# Redesigning a minibinder against ribosome-recycling factor

The target is ribosome-recycling factor from Alphaproteobacteria.

Target sequence: MIDLKEYEIKMDKSIDVLKREFNGLRTGRASVSLLDSIYVDAYGGSVPLNQVSNISVPESRLITVQVWDETLVSLVESTIRNSDLGLNPMLEGNLIRIPIPELSEERRKELAKIASKYSEDCKVSIRNIRREAMDKIKNYEKNKEISKDDSFKFSDQVQEITDKLIEKIDLLFSEKEKDILRV

Starting binder: SREQRERDARRDGANLKEYYQEKWKRSPKAGGRPLPPSVQQVLDDLAQDKTASYEEKRRIARAAFAAL

Modelled complex:
Amino acid sequence: MIDLKEYEIKMDKSIDVLKREFNGLRTGRASVSLLDSIYVDAYGGSVPLNQVSNISVPESRLITVQVWDETLVSLVESTIRNSDLGLNPMLEGNLIRIPIPELSEERRKELAKIASKYSEDCKVSIRNIRREAMDKIKNYEKNKEISKDDSFKFSDQVQEITDKLIEKIDLLFSEKEKDILRV
Amino acid sequence: SREQRERDARRDGANLKEYYQEKWKRSPKAGGRPLPPSVQQVLDDLAQDKTASYEEKRRIARAAFAAL
Repeated sequence: MIDLKEYEIKMDKSIDVLKREFNGLRTGRASVSLLDSIYVDAYGGSVPLNQVSNISVPESRLITVQVWDETLVSLVESTIRNSDLGLNPMLEGNLIRIPIPELSEERRKELAKIASKYSEDCKVSIRNIRREAMDKIKNYEKNKEISKDDSFKFSDQVQEITDKLIEKIDLLFSEKEKDILRV
Repeated sequence: SREQRERDARRDGANLKEYYQEKWKRSPKAGGRPLPPSVQQVLDDLAQDKTASYEEKRRIARAAFAAL
């Protein structure tokens, strides 16, 4: 029995890998989630930054952290500065301003090339899965386990699944490339 | 390897050729007629091509078929 869902599931898994690879490509724009890994030793414990401050993104390359408790401001600033994120926070009273450096044009082009490579590798995976499915259909027809009409219908379905997922890859890459290259 | 990539490219083209030939035979537009020679030539060329990717060949074949 031919189960084309098996092949669609394999193709979907390849796209999931692509999405994770794209999420690993940081574009250098500010976001509240950039600070998700930061914990501050406050109130006798280790607490996430958003439990001691309001975090805002007023501009694309600026994060502001408004610390509620003024006694924690220096600790929060030091915690952010000493993090692995390479950030240079600046104190303005109870407000911490964190500029996010713009990526150079050269670095953006480099990231776009890496994204293109990831996209192409995903397409190679999709093409291999398609060929596997087509080989199975042809073998079933050769062995008379399915009719020529059924073989065409299954082949049409494989074609449709492949087209759908290649278009999805192109869309994902186009959106990531645009995001990377946007100044 | 180059040899595997070339075999894969020709397999992709051959698959597309067989698919569009069968799709035409099943189309009401065909009315029992064979594919026009110009479209048949496009499919034959795709089956012989050793370099273009599946999606490039798909785009070319789909465009030729859509003009029918």

The structures and binding effects described here, however plausible, are computed rather than measured.

## S53K/E55K

The model predicts greatly impaired binding for S53K/E55K, so the starting design remains the parent sequence. The binder's Ser53 only grazes target Arg127, while Glu55 forms a salt bridge with that arginine and rests against target Ile166. The mutant has no reliable bound structure, perhaps because two lysines now bring positive charge toward Arg127.

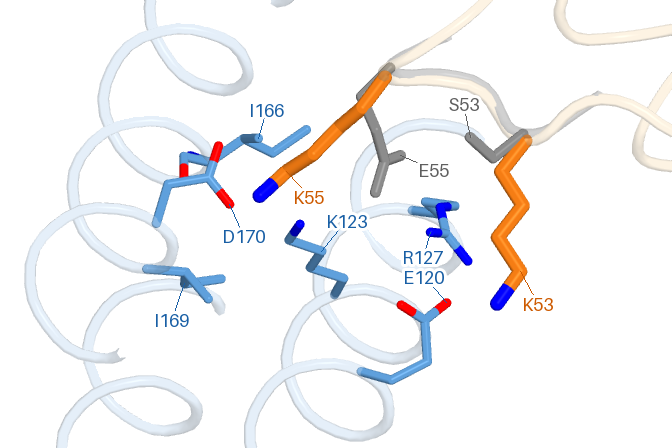
S53K/E55K overlaid on the parent's pose near target Arg127 and Ile166, with old side chains gray, new ones orange and target residues blue. Here and below, any dashes link polar atoms that lie close in one sampled model; some don't hold up in repeat predictions, and the text doesn't count them.

## E22Q/R26M

The sequence containing E22Q/R26M is predicted to bind far more loosely and is dropped. Both original side chains lie against target Phe152, and Arg26 also pairs with target Asp149. The model cannot place the mutant with confidence. Methionine cannot form that salt bridge, though either change could be responsible.

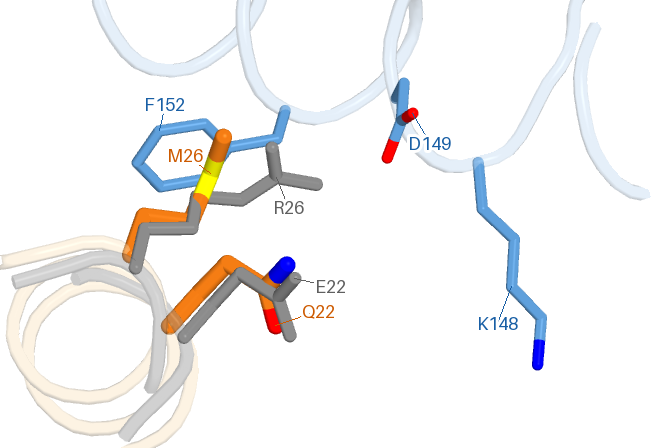
E22Q/R26M beside target Lys148, Asp149 and Phe152.

## R58K

One would expect the R58K mutant to bind more weakly than the parent sequence, so arginine stays. Lysine preserves the salt bridge to target Asp163 and adds a hydrogen bond to Gln159. However, the binder's nearby Tyr54 loses its packing against target Arg127, Thr162 and Ile166, suggesting that even a charge-preserving swap can unsettle a neighbor.

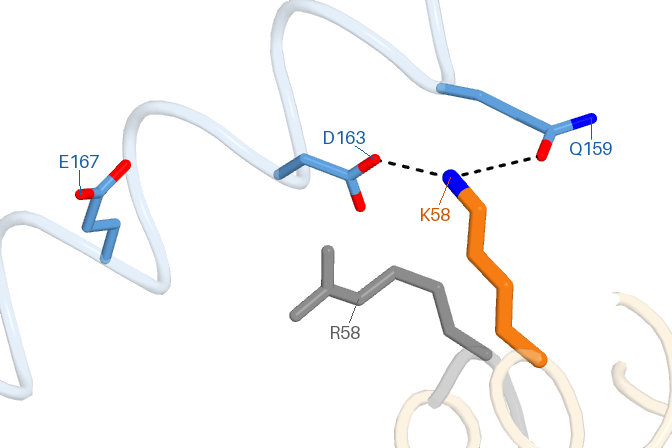
R58K beside target Gln159, Asp163 and Glu167.

## Y54W

Relative to the parent sequence, Y54W is predicted to bind better, and it is carried forward. On the binder's third helix, tryptophan contacts target Arg127, Thr162, Ile166 and Arg130 as tyrosine does, but gives up a hydrogen bond to Gln159. Its larger ring probably covers this patch more fully, including the arginines' hydrocarbon stems.

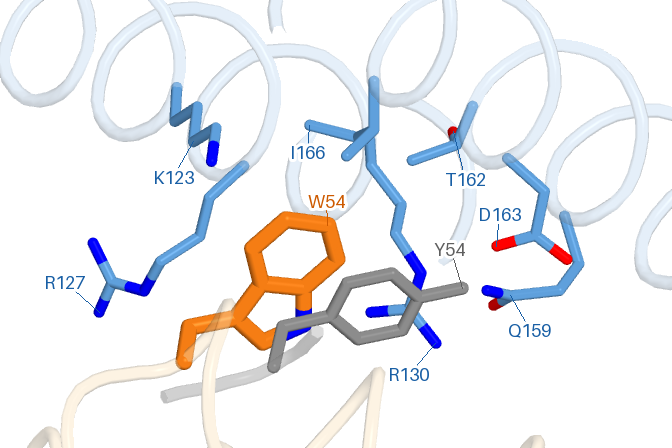
Y54W among target Arg127, Arg130, Gln159, Thr162 and Ile166.

## R11Q

In the model, the R11Q mutant associates less readily than the parent sequence and is set aside. Arg11, on the binder's first helix, leans against target Arg131 despite their like charges. Glutamine trades this for a hydrogen bond to target Asp135, while binder Lys25 ends up near target Lys148. The lost packing or that new repulsion may outweigh the gains.

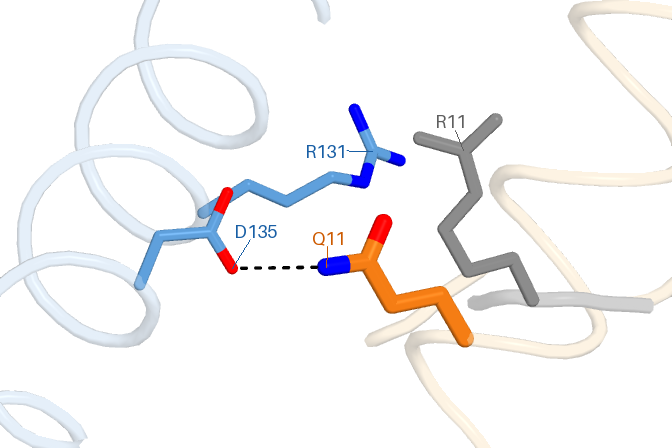
R11Q beside target Arg131 and Asp135.

## N15H/R62K

With N15H/R62K in place, predicted binding improves, and this mutant becomes the parent sequence. His15 keeps asparagine's hydrogen bond to target Arg130, adds one to Asp135 and settles against Met134. Lys62 loses arginine's salt bridge to target Asp163. The contacts point toward histidine as the useful change, but neither is tested alone.

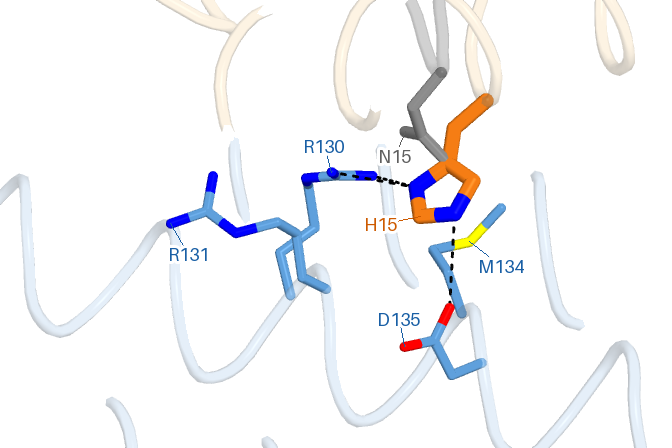
N15H among target Arg130, Arg131, Met134 and Asp135.

## Y19F/E22K/R58Y

Modelling Y19F/E22K/R58Y gives severely impaired binding, and the parent sequence stands. Phe19 stays against target Phe152 but lacks tyrosine's hydrogen bond to Asp156. Lys22 also stays against Phe152, with the position's charge reversed. Tyr58 replaces a salt bridge to target Glu160 with a hydrogen bond. The altered charges are plausible causes, though their effects cannot be separated here.

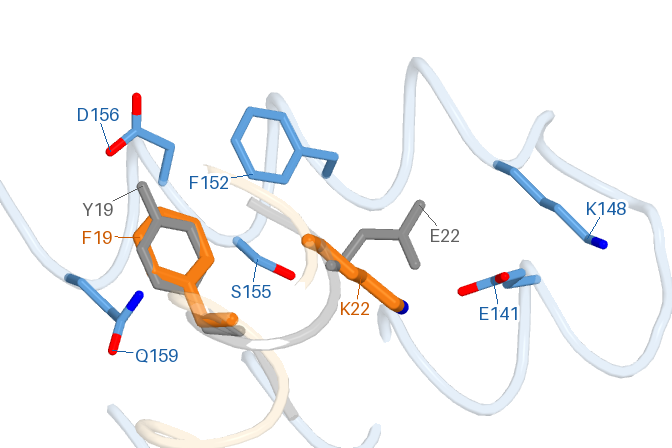
Y19F and E22K near target Lys148, Phe152, Ser155 and Asp156.

## D8L/E22Q

The sequence containing D8L/E22Q is computed to bind much more loosely and is discarded. In the parent sequence, Asp8 forms a salt bridge with target Arg131, and Glu22 touches target Phe152. No dependable complex emerges for the mutant. Leucine cannot pair with arginine, but E22Q has now appeared in two large losses and may share the blame.

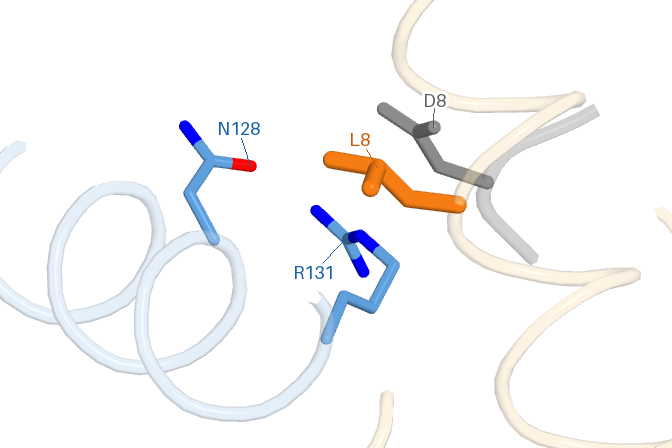
D8L overlaid on the parent's pose near target Asn128 and Arg131.

## H15E/W54Y

The H15E/W54Y mutant is expected to bind about as tightly as the parent sequence, which is retained. Glu15 exchanges histidine's contacts for salt bridges to target Arg130 and Lys138. Tyr54 loses the packing that tryptophan now makes against target Gln159, Asp163 and Ile166. Better charge pairing may be offsetting a smaller ring.

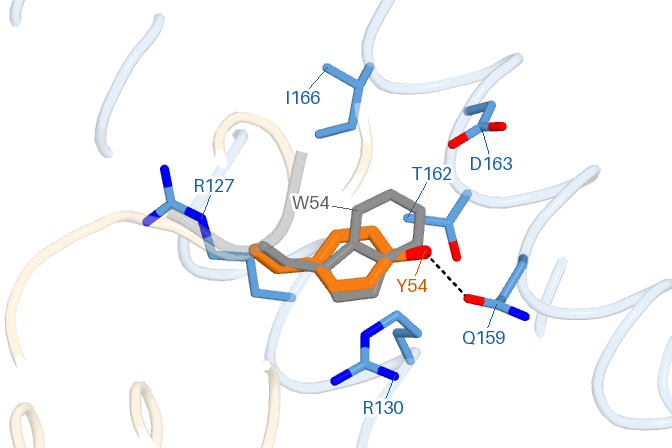
W54Y among target Arg127, Arg130, Thr162 and Ile166.

## D12F/H15E/R58K

Compared with the parent sequence, D12F/H15E/R58K has far worse predicted binding and is rejected. The model finds no convincing placement for it. Phenylalanine cannot reproduce Asp12's salt bridges to target Arg130 and Arg131, a likely cost. Yet R58K is unfavorable alone in an earlier parent, and His15 is also gone, so the cause remains shared or uncertain.

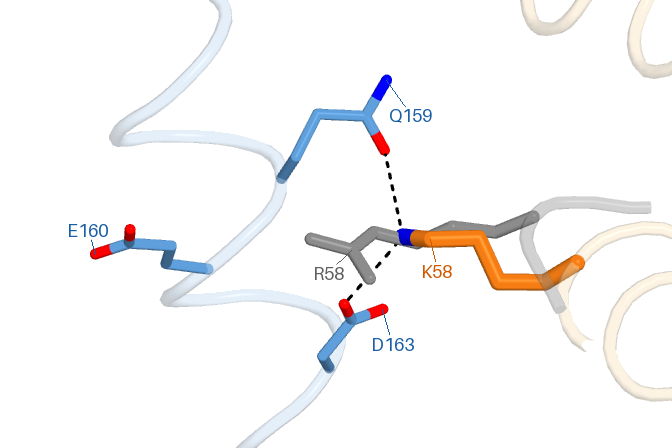
R58K beside target Gln159, Glu160 and Asp163.

## H15Q/E18Q/E22M

The modelled H15Q/E18Q/E22M mutant associates much less readily than the parent sequence and goes no further. Gln15 keeps the hydrogen bond to target Arg130 but loses histidine's contacts with Met134 and Asp135. Position 18 only brushes target Lys138 before and after, and Met22 still meets target Phe152. Removing two acids near target lysines may compound the losses at position 15.

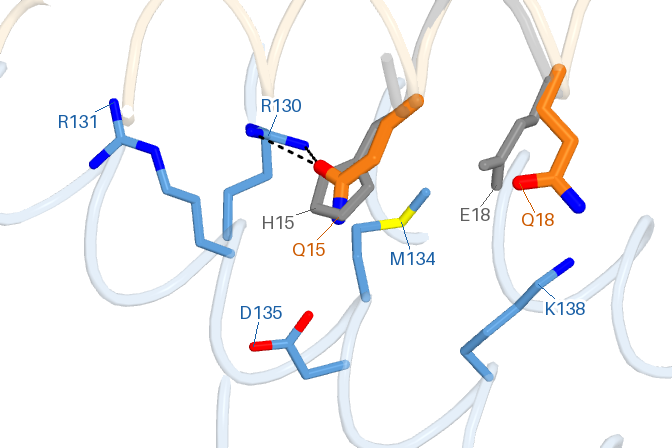
H15Q and E18Q near target Arg130, Met134, Asp135 and Lys138.

## E22R

With E22R in place, the binder is predicted to bind far worse, so glutamate stays. Glu22 lies against target Phe152, whereas the mutant's position on the target is uncertain. Target Lys148 is nearby, so a positive side chain may be repelled where a negative one is welcome.

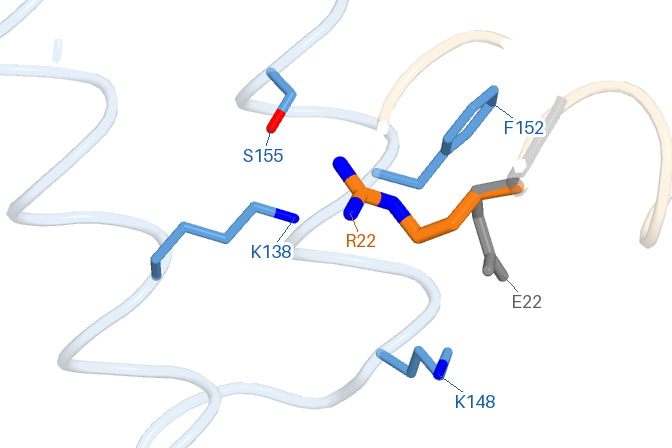
E22R overlaid on the parent's pose near target Lys138, Lys148 and Phe152.

## R5A/Y19F/A63E

The model predicts improved binding for R5A/Y19F/A63E, which becomes the parent sequence. Binder positions 5 and 63 make no lasting target contact before or after. Phe19 keeps its packing against target Phe152 and Asp156, exchanges Gln159 for Ser155 and loses the hydrogen bond to Asp156. Elsewhere, binder Lys62 gains a salt bridge to target Asp163. These contacts do not reveal which change helps, but the tyrosine hydroxyl appears dispensable here.

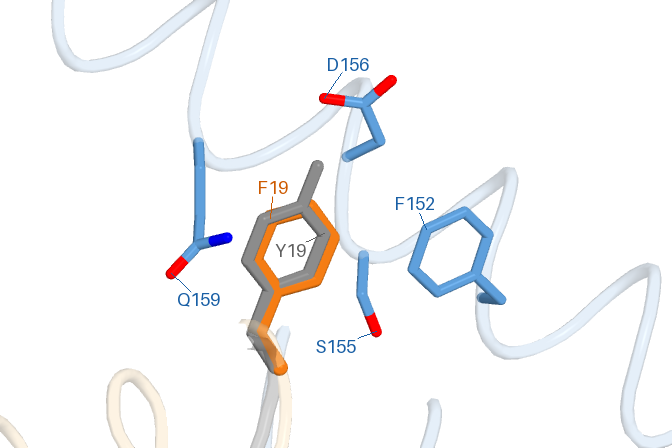
Y19F among target Phe152, Ser155, Asp156 and Gln159.

## F19Q/R26F

The sequence containing F19Q/R26F is predicted to bind far more loosely and is not kept. No trustworthy bound arrangement is found. Glutamine removes an aromatic partner for target Phe152, while phenylalanine cannot supply Arg26's salt bridge to target Asp149 or its hydrogen bond to the Lys148 backbone. Either loss could loosen this end of the binder's first helix.

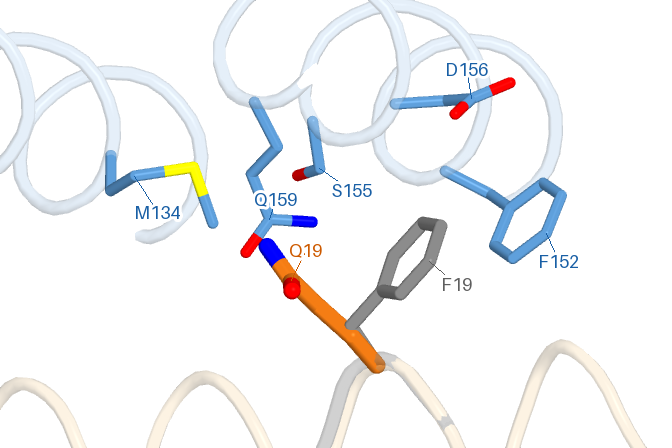
F19Q overlaid on the parent's pose near target Phe152, Ser155 and Asp156.

## E22N

One would expect E22N to bind much more weakly than the parent sequence, which again stands. Binder Glu22 now forms a salt bridge with target Lys148 as well as touching Phe152. The mutant cannot be positioned reliably, and asparagine, being shorter and neutral, probably serves neither contact well.

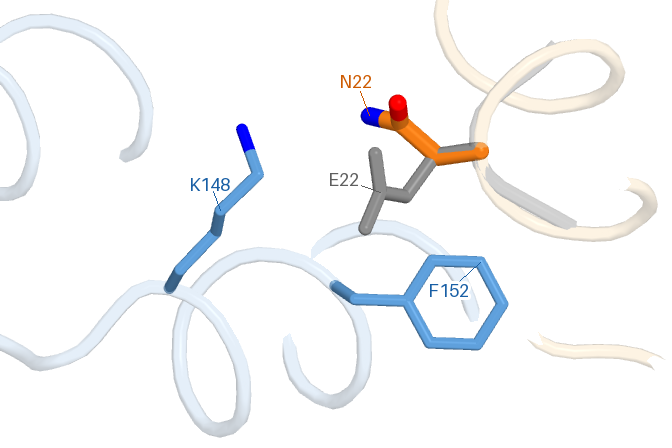
E22N overlaid on the parent's pose near target Lys148 and Phe152.

## D12N

Relative to the parent sequence, D12N is computed to bind far worse and is dropped. Binder Asp12 pairs with both Arg130 and Arg131 on the target, and without it the complex is poorly defined. Asparagine is nearly the same size and shape, which suggests that the negative charge itself matters.

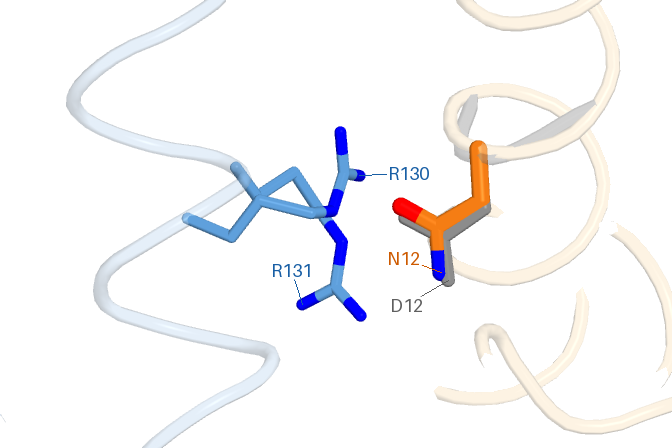
D12N overlaid on the parent's pose near target Arg130 and Arg131.

## The resulting design

The best design carries R5A/N15H/Y19F/Y54W/R62K/A63E. It is predicted to bind far better than the starting binder, with a confidently modelled interface.

Final sequence: SREQAERDARRDGAHLKEFYQEKWKRSPKAGGRPLPPSVQQVLDDLAQDKTASWEEKRRIAKEAFAAL

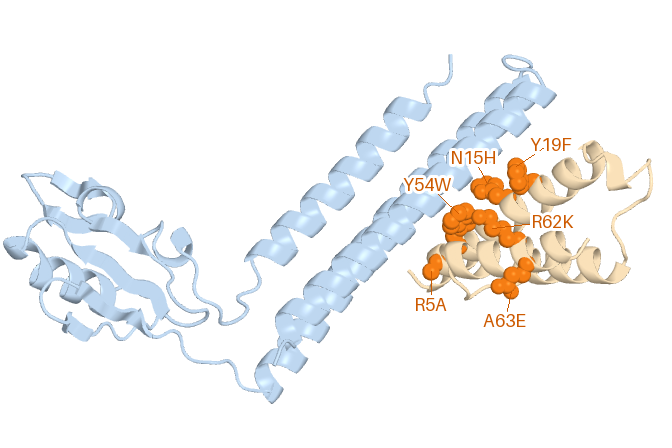
The final complex, with the target pale blue, the binder pale orange and side chains that differ from the start as orange spheres.

## What this target wants from a binder

The predictions favor charges matched to the target's helices. On the binder's first helix, that means acids at positions 8 and 12 for the target's Arg130 and Arg131 patch, glutamate at 22 for Lys148 and Phe152, and arginines at 11 and 26 for Asp135 and Asp149. On the third helix, it means glutamate at 55 for target Arg127 and arginine at 58 for Glu160 and Asp163. Single changes support the choices at 11, 12, 22 and 58, while the others rest on combined changes.

The predictions also favor rings among these charges: tryptophan at 54 against target Arg127, Arg130 and Thr162 and, less certainly, an aromatic at 19 against Phe152 and histidine at 15 between Arg130 and Asp135.

Avoid neutralizing the binder's Asp12, shortening Arg58 to lysine or placing lysines opposite target Arg127. Keep binder Glu22 as well, since every mutant that replaces it is predicted to bind far worse.